# Minibinder design against an Amycolatopsis SRPBCC domain-containing protein

The binder covers an exposed β-strand of the target, the loops at either end of it, and a neighboring helix. The target is an SRPBCC domain-containing protein from an unclassified Amycolatopsis. All structures and shifts in binding described here come from computation, not experiment.

Target sequence: MPYPEAEVWDFLVSRDGVAIWLGPGVELPREPGAEYETENGTVGEIRSFVAGDRVRLTWRPQDWDHDSTVQVRLSGSGAKTTLRFHQEWLSGAEEREEQRAYWQDVTDRVVAALAER

Starting binder: QKEKEELEKLAEEAKEEAKKEFEEILKEHGGKLKDGQLNFFYFFFDSSTGNYEIYEYVLENGVPVIRLLKRKQ

Modelled complex:
């Protein structure tokens, strides 16, 4: 199944897509300053939202004592769609490696979900 | 042949753009944000074929490098 830019974006900001990368049981707020809490206790605040382009937010799982910042950005050129996930302000190398594994799982789940559409 | 070369050029340009973004994130906070504090993943989807490549950028001995994580052909 092709990955057209609009379909990738619509999925990523849907409840099903958000459940993969942000956390379960939440509808993504669209307004800067809006707060969220996922079903599994991750909390944060929207920093920016540009439809079809990017969302940036703070992201702190339940057992962390600090925030991180997550950004999801989408762009396209012709038949090519690019998607960037980046996460800033991890506490150090050990947490970075744990989160690398998390994001690899997210990538597998995102591409599997897009392929099933 | 020209079409293949143009597609390869576009793919390299996209990777270079991602590298610049990765470097800008590291510099943006006056050097306070270190490599161990950043994860950066880049997906390249070809909507005409359904193929994809997934990369990460990391520092190796202070140098940004791209690593292939997953590919579907």
């Amino acid at each position: 199944m092709p990955y057209p830019e609009a379909e990738v974006w619509d999925f990523l900001v849907s409840r099903d897509g958000v459940a993969i990368w942000l956390g379960p049981g939440v509808e993504l707020p669209r307004e800067p300053g809006a707060e969220y809490e996922t079903e599994n206790g991750t909390v944060g605040e929207i920093r920016s939202f540009v439809a079809g382009d990017r969302v940036r937010l703070t992201w702190r799982p339940q057992d962390w004592d600090h925030d991180s910042t997550v950004q999801v950005r989408l762009s396209g050129s012709g038949a090519k769609t690019t998607l960037r996930f980046h996460q800033e302000w991890l506490s150090g190398a050990e947490e970075r490696e744990e989160q690398r594994a998390y994001w690899q799982d997210v990538t597998d789940r995102v591409v599997a979900a897009l392929a099933e559409r | 042949q020209k079409e293949k070369e143009e597609l390869e050029k576009l793919a390299e340009e996209a990777k270079e753009e991602a590298k610049k973004e990765f470097e800008e994130i590291l510099k943006e906070h006056g050097g306070k944000l270190k490599d161990g504090q950043l994860n950066f993943f880049y997906f390249f989807f070809d909507s005409s074929t359904g193929n994809y490549e997934i990369y990460e950028y990391v520092l190796e001995n202070g140098v940004p490098v791209i690593r292939l994580l997953k590919r579907k052909q």

The binder's first strand (residues 38–46) pairs with the target strand running from Lys80 to Glu88. Its first helix lies over one face of this joint sheet, and the other face meets the target helix. Residues numbered above 73 always belong to the target; lower numbers are the binder's unless marked otherwise. Each variant is made from, and compared with, the parent sequence, meaning the best design so far.

1. F44I and F45Y alter the pairing strand, where Phe44 touches Lys80 and Thr82, and Phe45 rests against Thr81, Leu83 and Val111. Predicted affinity is about the same, so the parent sequence stays. Ile44 keeps only Lys80, while Tyr45 meets Val111 and Leu114. The preserved backbone bond to Thr81 may explain the tolerance.

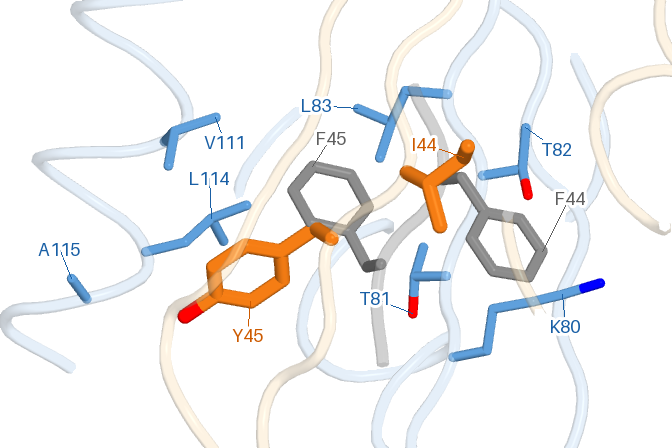
F44I and F45Y near Lys80, Thr82, Val111 and Leu114, with old side chains gray, new ones orange and target residues blue. Each close-up shows one of several predicted models, with close polar atoms joined by dashes; the discussion ignores those that don't recur across predictions.

2. F45Y is now paired with F43I, which replaces a strand residue lying against Leu83, Phe85, Thr107 and Val111. The variant is a better predicted binder, and both changes carry forward. Ile43 keeps those partners and adds Val110, while Tyr45 touches Leu114. A branched aliphatic side chain may fit better between the target's strand and helix, though this variant does not isolate it.

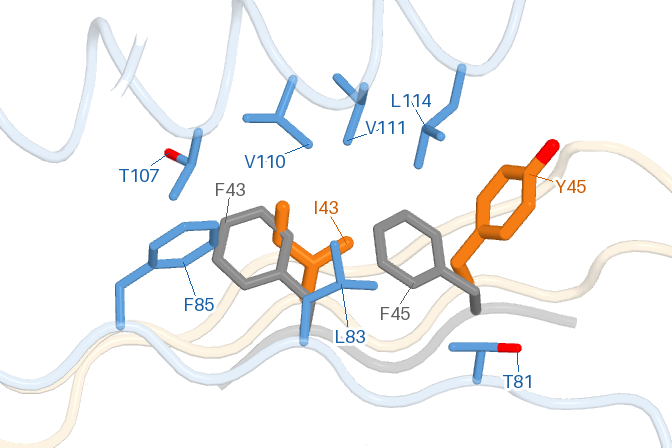
F43I and F45Y with target Leu83, Val110, Val111 and Leu114.

3. Y42S replaces a tyrosine that touches Arg84 and hydrogen-bonds to His86, and I43H replaces the isoleucine in the hydrophobic groove around Leu83. Predicted affinity decreases sharply. Ser42 loses His86, and His43 loses Phe85, Val110 and Val111. A polar ring probably suits the groove poorly, but either change could be responsible.

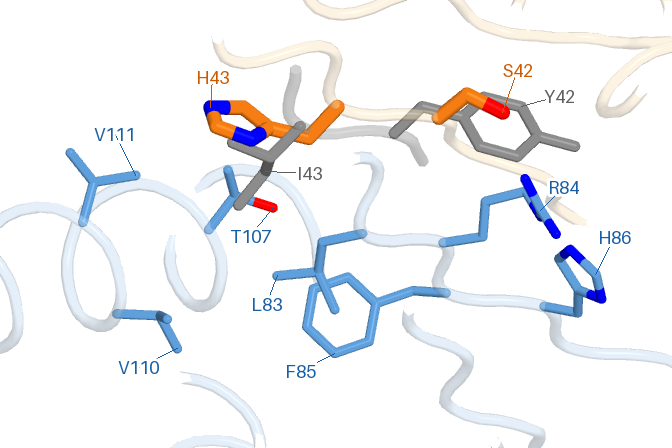
Y42S and I43H with target Leu83, Arg84, His86 and Thr107.

4. F41W enlarges a strand residue that sits against Arg100, Trp103, Gln104 and Thr107 on the target helix. The change is expected to hurt. Trp41 loses Thr107, and nearby Ile43 loses Val110, suggesting that the larger ring disturbs the fit along the helix.

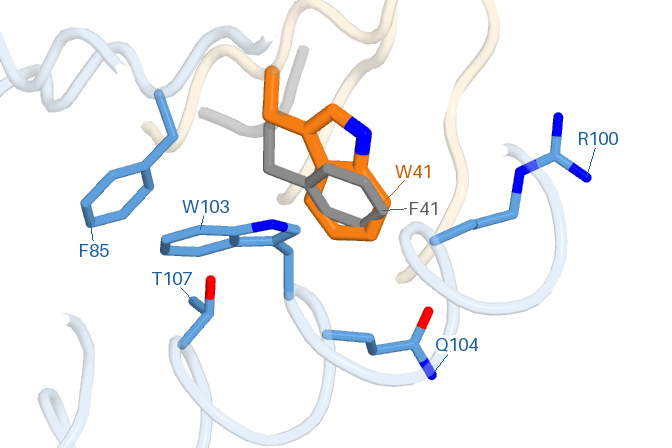
F41W with target Arg100, Trp103, Gln104 and Thr107.

5. H29Y alters a helix residue hydrogen-bonded to Glu88 and Trp89, while Y42F removes the hydroxyl from the ring beside Arg84 and His86. This is a far poorer predicted binder. It adopts a different pose, with Phe42 against Phe85, Trp103, Gln104 and Thr107, and Tyr29 without a steady partner. The rearrangement obscures each change's own effect.

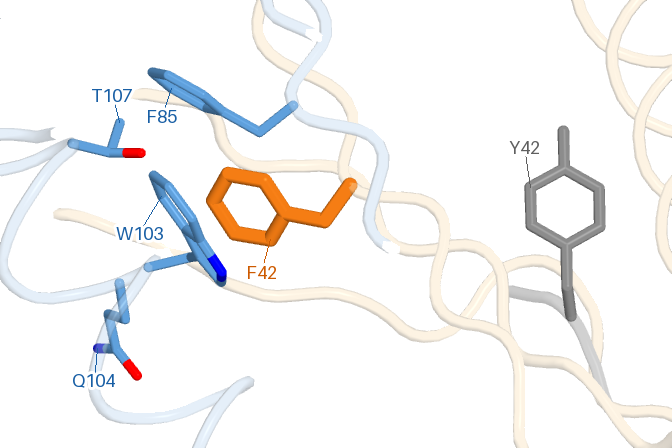
Y42F near target Phe85, Trp103, Gln104 and Thr107, with the old binder laid onto the new pose.

6. G36N, L38Y and E56L come together. Gly36 grazes the loop around Gly92, Leu38 touches Glu88, and Glu56, on the second strand, forms salt bridges with Arg96 and Arg100. The set is predicted to be tolerated, with no clear gain, and is not kept. Leu56 gives up the salt bridges and Tyr38 leaves Glu88, but Asn36 settles against Gly92 and Ala93, which may compensate.

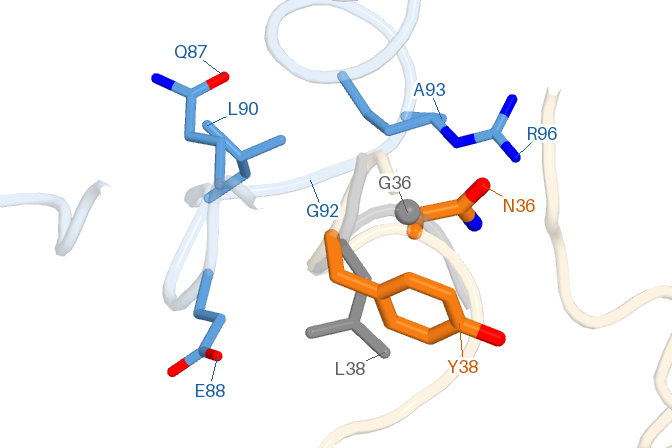
G36N and L38Y with target Glu88, Gly92, Ala93 and Arg96.

7. L33E puts a charge on a loop residue that leans on Trp89. Predicted affinity hardly moves, and the parent sequence stands. Glu33 has no lasting contact with the target, so the leucine's contact seems dispensable.

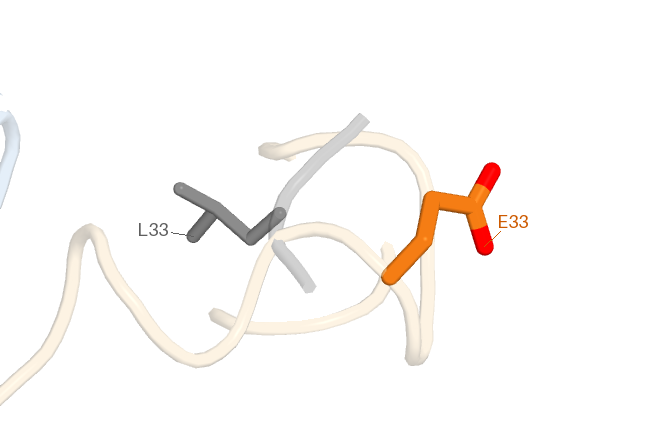
L33E, with the old binder laid onto the new pose and no target residue near enough to draw.

8. Q37M, Y42F and Y45S span the paired segment. Gln37 makes backbone bonds to Trp89 and Leu90, Tyr42 contacts Arg84 and His86, and Tyr45 pairs with Thr81 and touches Leu114. The combination is predicted to be severely damaging. The binder docks differently, with Ser45 at Gln87, Trp89 and Leu90, and Met37 loosely near Lys80. Variant 5 also moved and shares Y42F, which casts suspicion on that change.

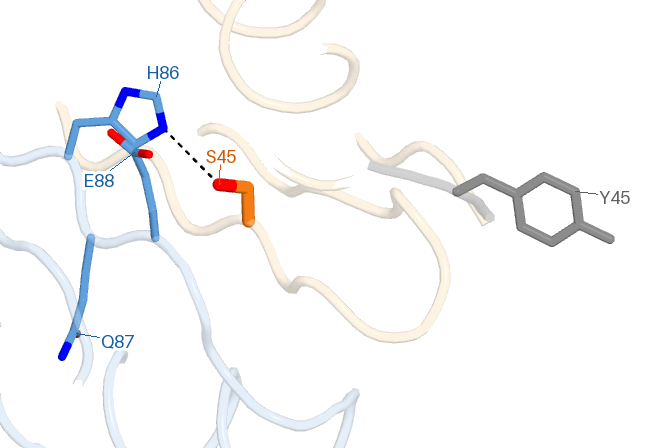
Y45S near target His86, Gln87 and Glu88, with the old binder laid onto the new pose.

9. E21Q and I25F lie on the binder helix, where Glu21 forms salt bridges with the target's Arg73 and Arg84, and Ile25 touches His86 and Glu88. Predicted binding is essentially unchanged, and neither is kept. Gln21 only brushes Arg84, and Phe25 retains Glu88. The salt bridges may contribute little, as is common near solvent.

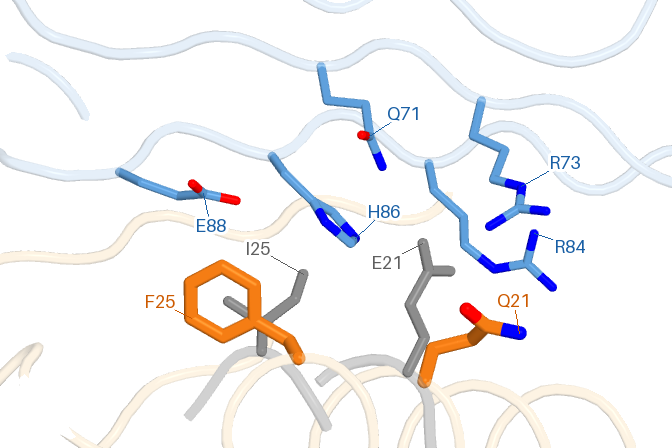
E21Q and I25F with target Arg73, Arg84, His86 and Glu88.

10. A11Y, N39E and I54H are combined. Ala11 has no steady target contact, Asn39 hydrogen-bonds to Gln87 and Arg96, and Ile54, on the second strand, touches Thr107 and Val111. Predicted affinity decreases. Glu39 gains a salt bridge to Arg96 but loses the bond to its backbone, His54 shifts to Gln104, and Tyr11 skims Lys80. The new charge pair apparently cannot offset the losses.

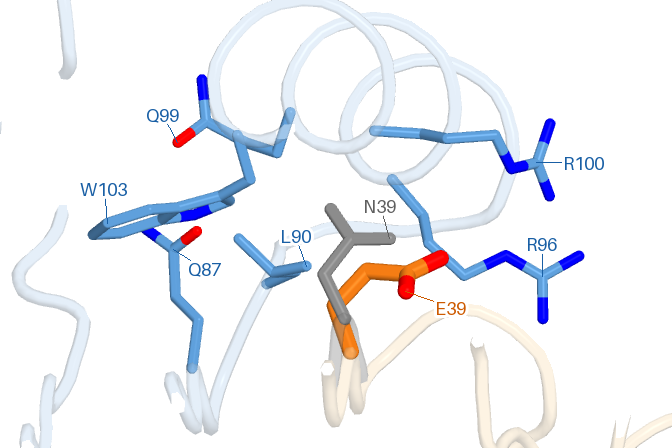
N39E with target Gln87, Leu90, Arg96 and Trp103.

11. L38I and S47L sit at opposite ends of the pairing strand. Leu38 touches Glu88, and Ser47 makes only a backbone bond to Ala79. The pair is predicted to be advantageous and joins the parent sequence. Ile38 still meets Glu88, while Leu47 keeps its backbone bond and nestles against the target's Tyr3, Val8, Ala79 and Thr81. Covering this largely nonpolar patch is the likeliest benefit, though neither change is tested alone.

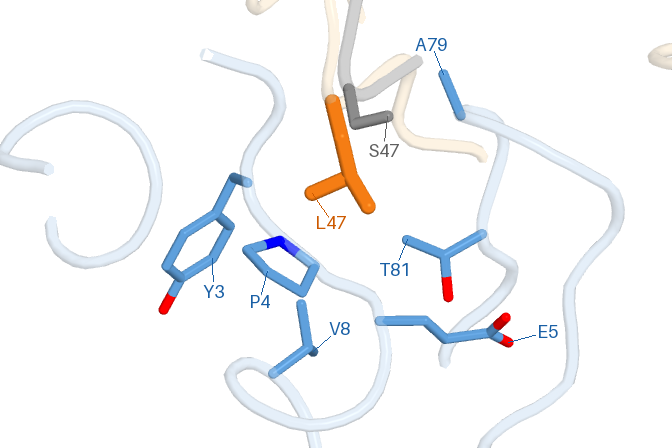
S47L with target Tyr3, Val8, Ala79 and Thr81.

12. F40I and F41Y alter opposite faces of the strand: Phe40 touches Arg84 and His86, and Phe41 lies along the target helix. The result is a much poorer predicted binder. Ile40 loses Arg84, Tyr41 loses Gln104 and Thr107, and Asn39 no longer bonds to Arg96. As with tryptophan, position 41 may lack room for extra atoms, but F40I could share the blame.

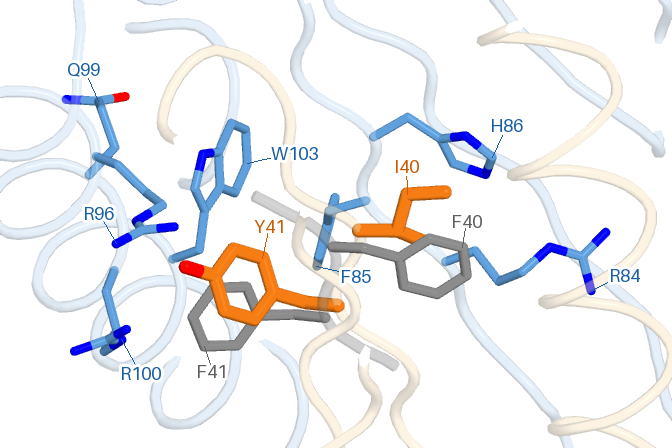
F40I and F41Y with target Arg84, His86, Arg100 and Trp103.

13. N39M replaces the amide that hydrogen-bonds to Arg96, including its backbone, and touches Trp103. The change is predicted to be damaging. Met39 lies against Arg96, Gln99 and Arg100 but cannot make those hydrogen bonds. Together with variant 10, this suggests that the site prefers a short side chain able to donate one.

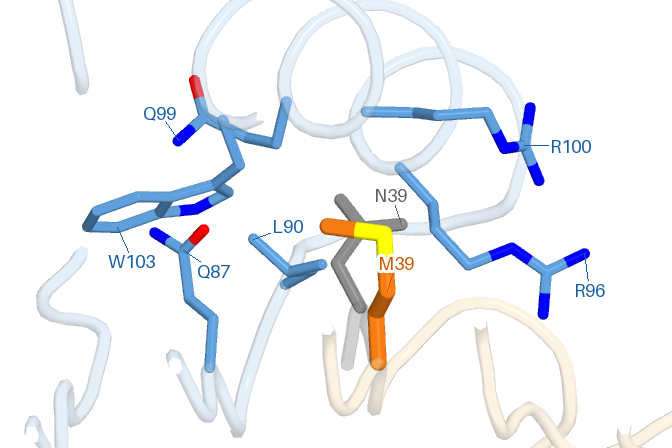
N39M with target Arg96, Gln99, Arg100 and Trp103.

14. Y42F is made alone, at a tyrosine that now rests on Thr82 and Arg84. Predicted affinity decreases steeply. Phe42 keeps only Arg84, Ile43 loses Val110 and Val111, and Leu47 loses Thr81. The hydroxyl may help seat the strand, but it has no hydrogen bond to the target in this parent sequence, so the contacts do not fully explain the loss.

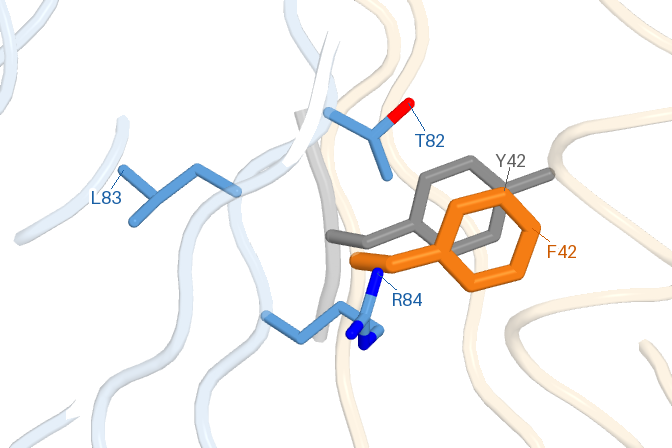
Y42F with target Thr82, Leu83 and Arg84.

15. F44I and I54L change residues that touch Lys80 and Thr107, respectively. Together they are expected to hurt. Ile44 keeps Lys80, but Leu54 scarcely reaches the target helix, and Phe41 and Ile43 lose contacts there too. Since F44I is tolerated in variant 1, the altered branching at position 54 is the more likely cause.

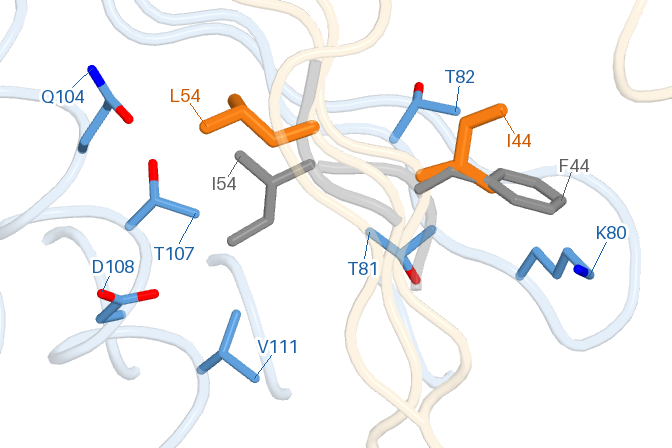
F44I and I54L with target Lys80, Gln104 and Thr107.

16. L10A, H29Y and Q37N affect the binder helix and the loop after it. Leu10 touches Lys80, His29 bonds to Glu88 and touches Trp89, and Gln37 pairs with Trp89 and Leu90. Predicted affinity increases, and all three are kept. Ala10 still meets Lys80, Asn37 preserves the backbone bonds, and Tyr29 lies against Glu88 and Trp89 while hydrogen-bonding to the target's Arg56. That new bond may help, though the credit cannot be divided.

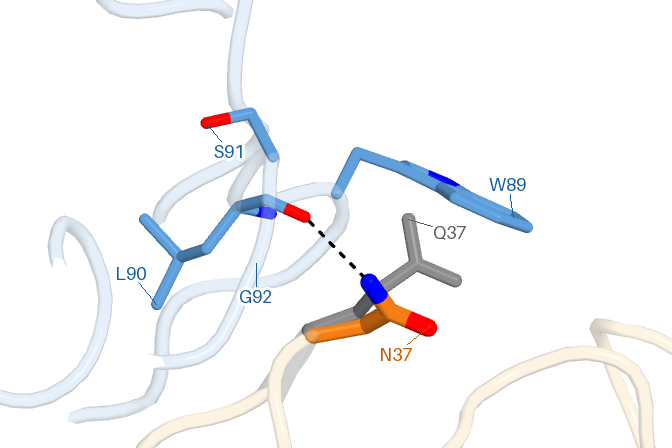
Q37N with target Trp89, Leu90, Ser91 and Gly92.

17. A18S adds a hydroxyl to a helix residue that only just reaches Arg84. The change is expected to help and is carried forward. Ser18 rests against Arg84 and hydrogen-bonds to it, probably giving the arginine a polar partner with little added bulk.

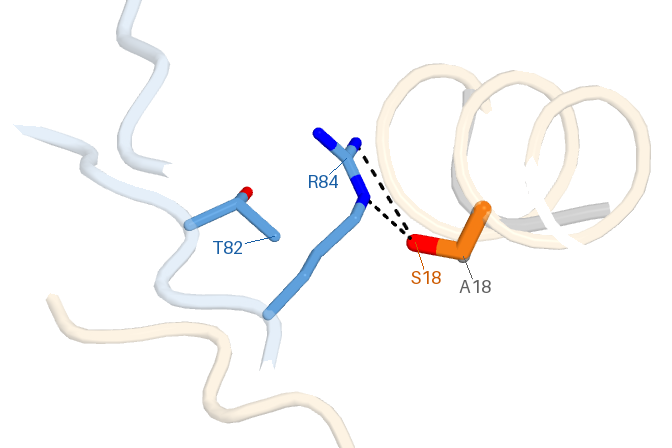
A18S with target Thr82 and Arg84.

18. I43F restores the original ring where isoleucine contacts Leu83, Thr107, Val110 and Val111. This variant is a far poorer predicted binder. Phe43 keeps only Leu83 and Val111, and Phe41, Tyr45 and Leu47 also lose contacts. The ring seems too bulky for the groove, supporting a role for F43I in variant 2.

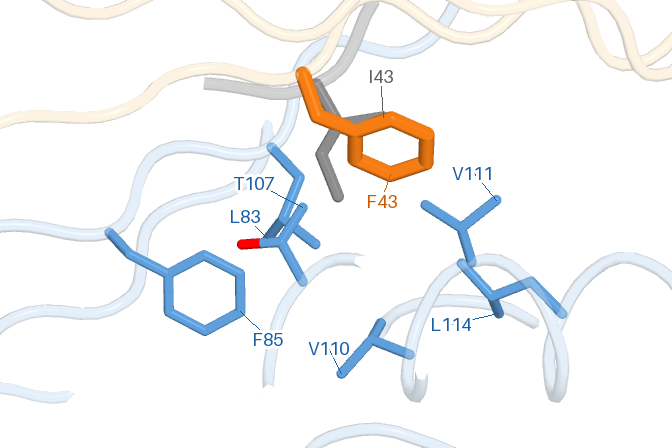
I43F with target Leu83, Thr107, Val110 and Val111.

The best design overall is variant 17, a far better predicted binder than the start, with a confidently modelled interface. It carries L10A, A18S, H29Y, Q37N, L38I, F43I, F45Y and S47L.

Final binder: QKEKEELEKAAEEAKEESKKEFEEILKEYGGKLKDGNINFFYIFYDLSTGNYEIYEYVLENGVPVIRLLKRKQ

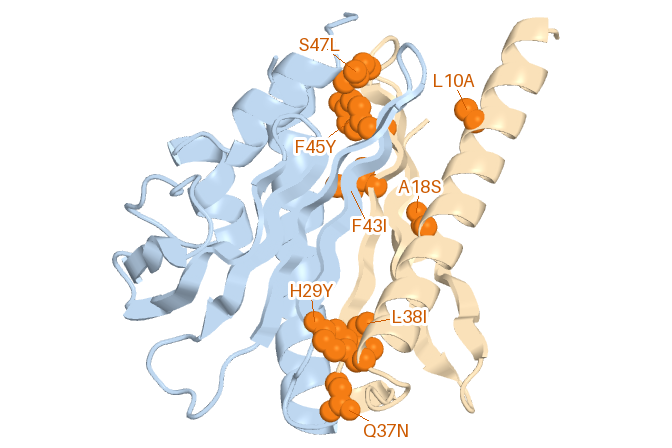
The final complex, with the target pale blue, the binder pale orange and side chains that differ from the start as orange spheres.

Against this target, the predictions favor a binder whose residues 37–47 pair backbone to backbone along Ala79 to Leu90. Facing the target helix, they favor asparagine at 39 to hydrogen-bond with Arg96, phenylalanine at 41, and compact, branched isoleucine at 43 and probably 54. Leucine at 47 appears to extend this nonpolar contact to the target's Tyr3 and Val8. On the other face, they favor tyrosine at 42, a small hydrogen-bonding residue at 18 beside Arg84, and possibly tyrosine at 29 near Trp89.

Position 33 and the salt bridges from 21 and 56 look more forgiving. The predictions argue against larger rings at 41, aromatic or polar residues at 43, and longer side chains that cannot donate a hydrogen bond at 39. They also argue strongly against replacing Tyr42, since every variant without it is a far poorer predicted binder.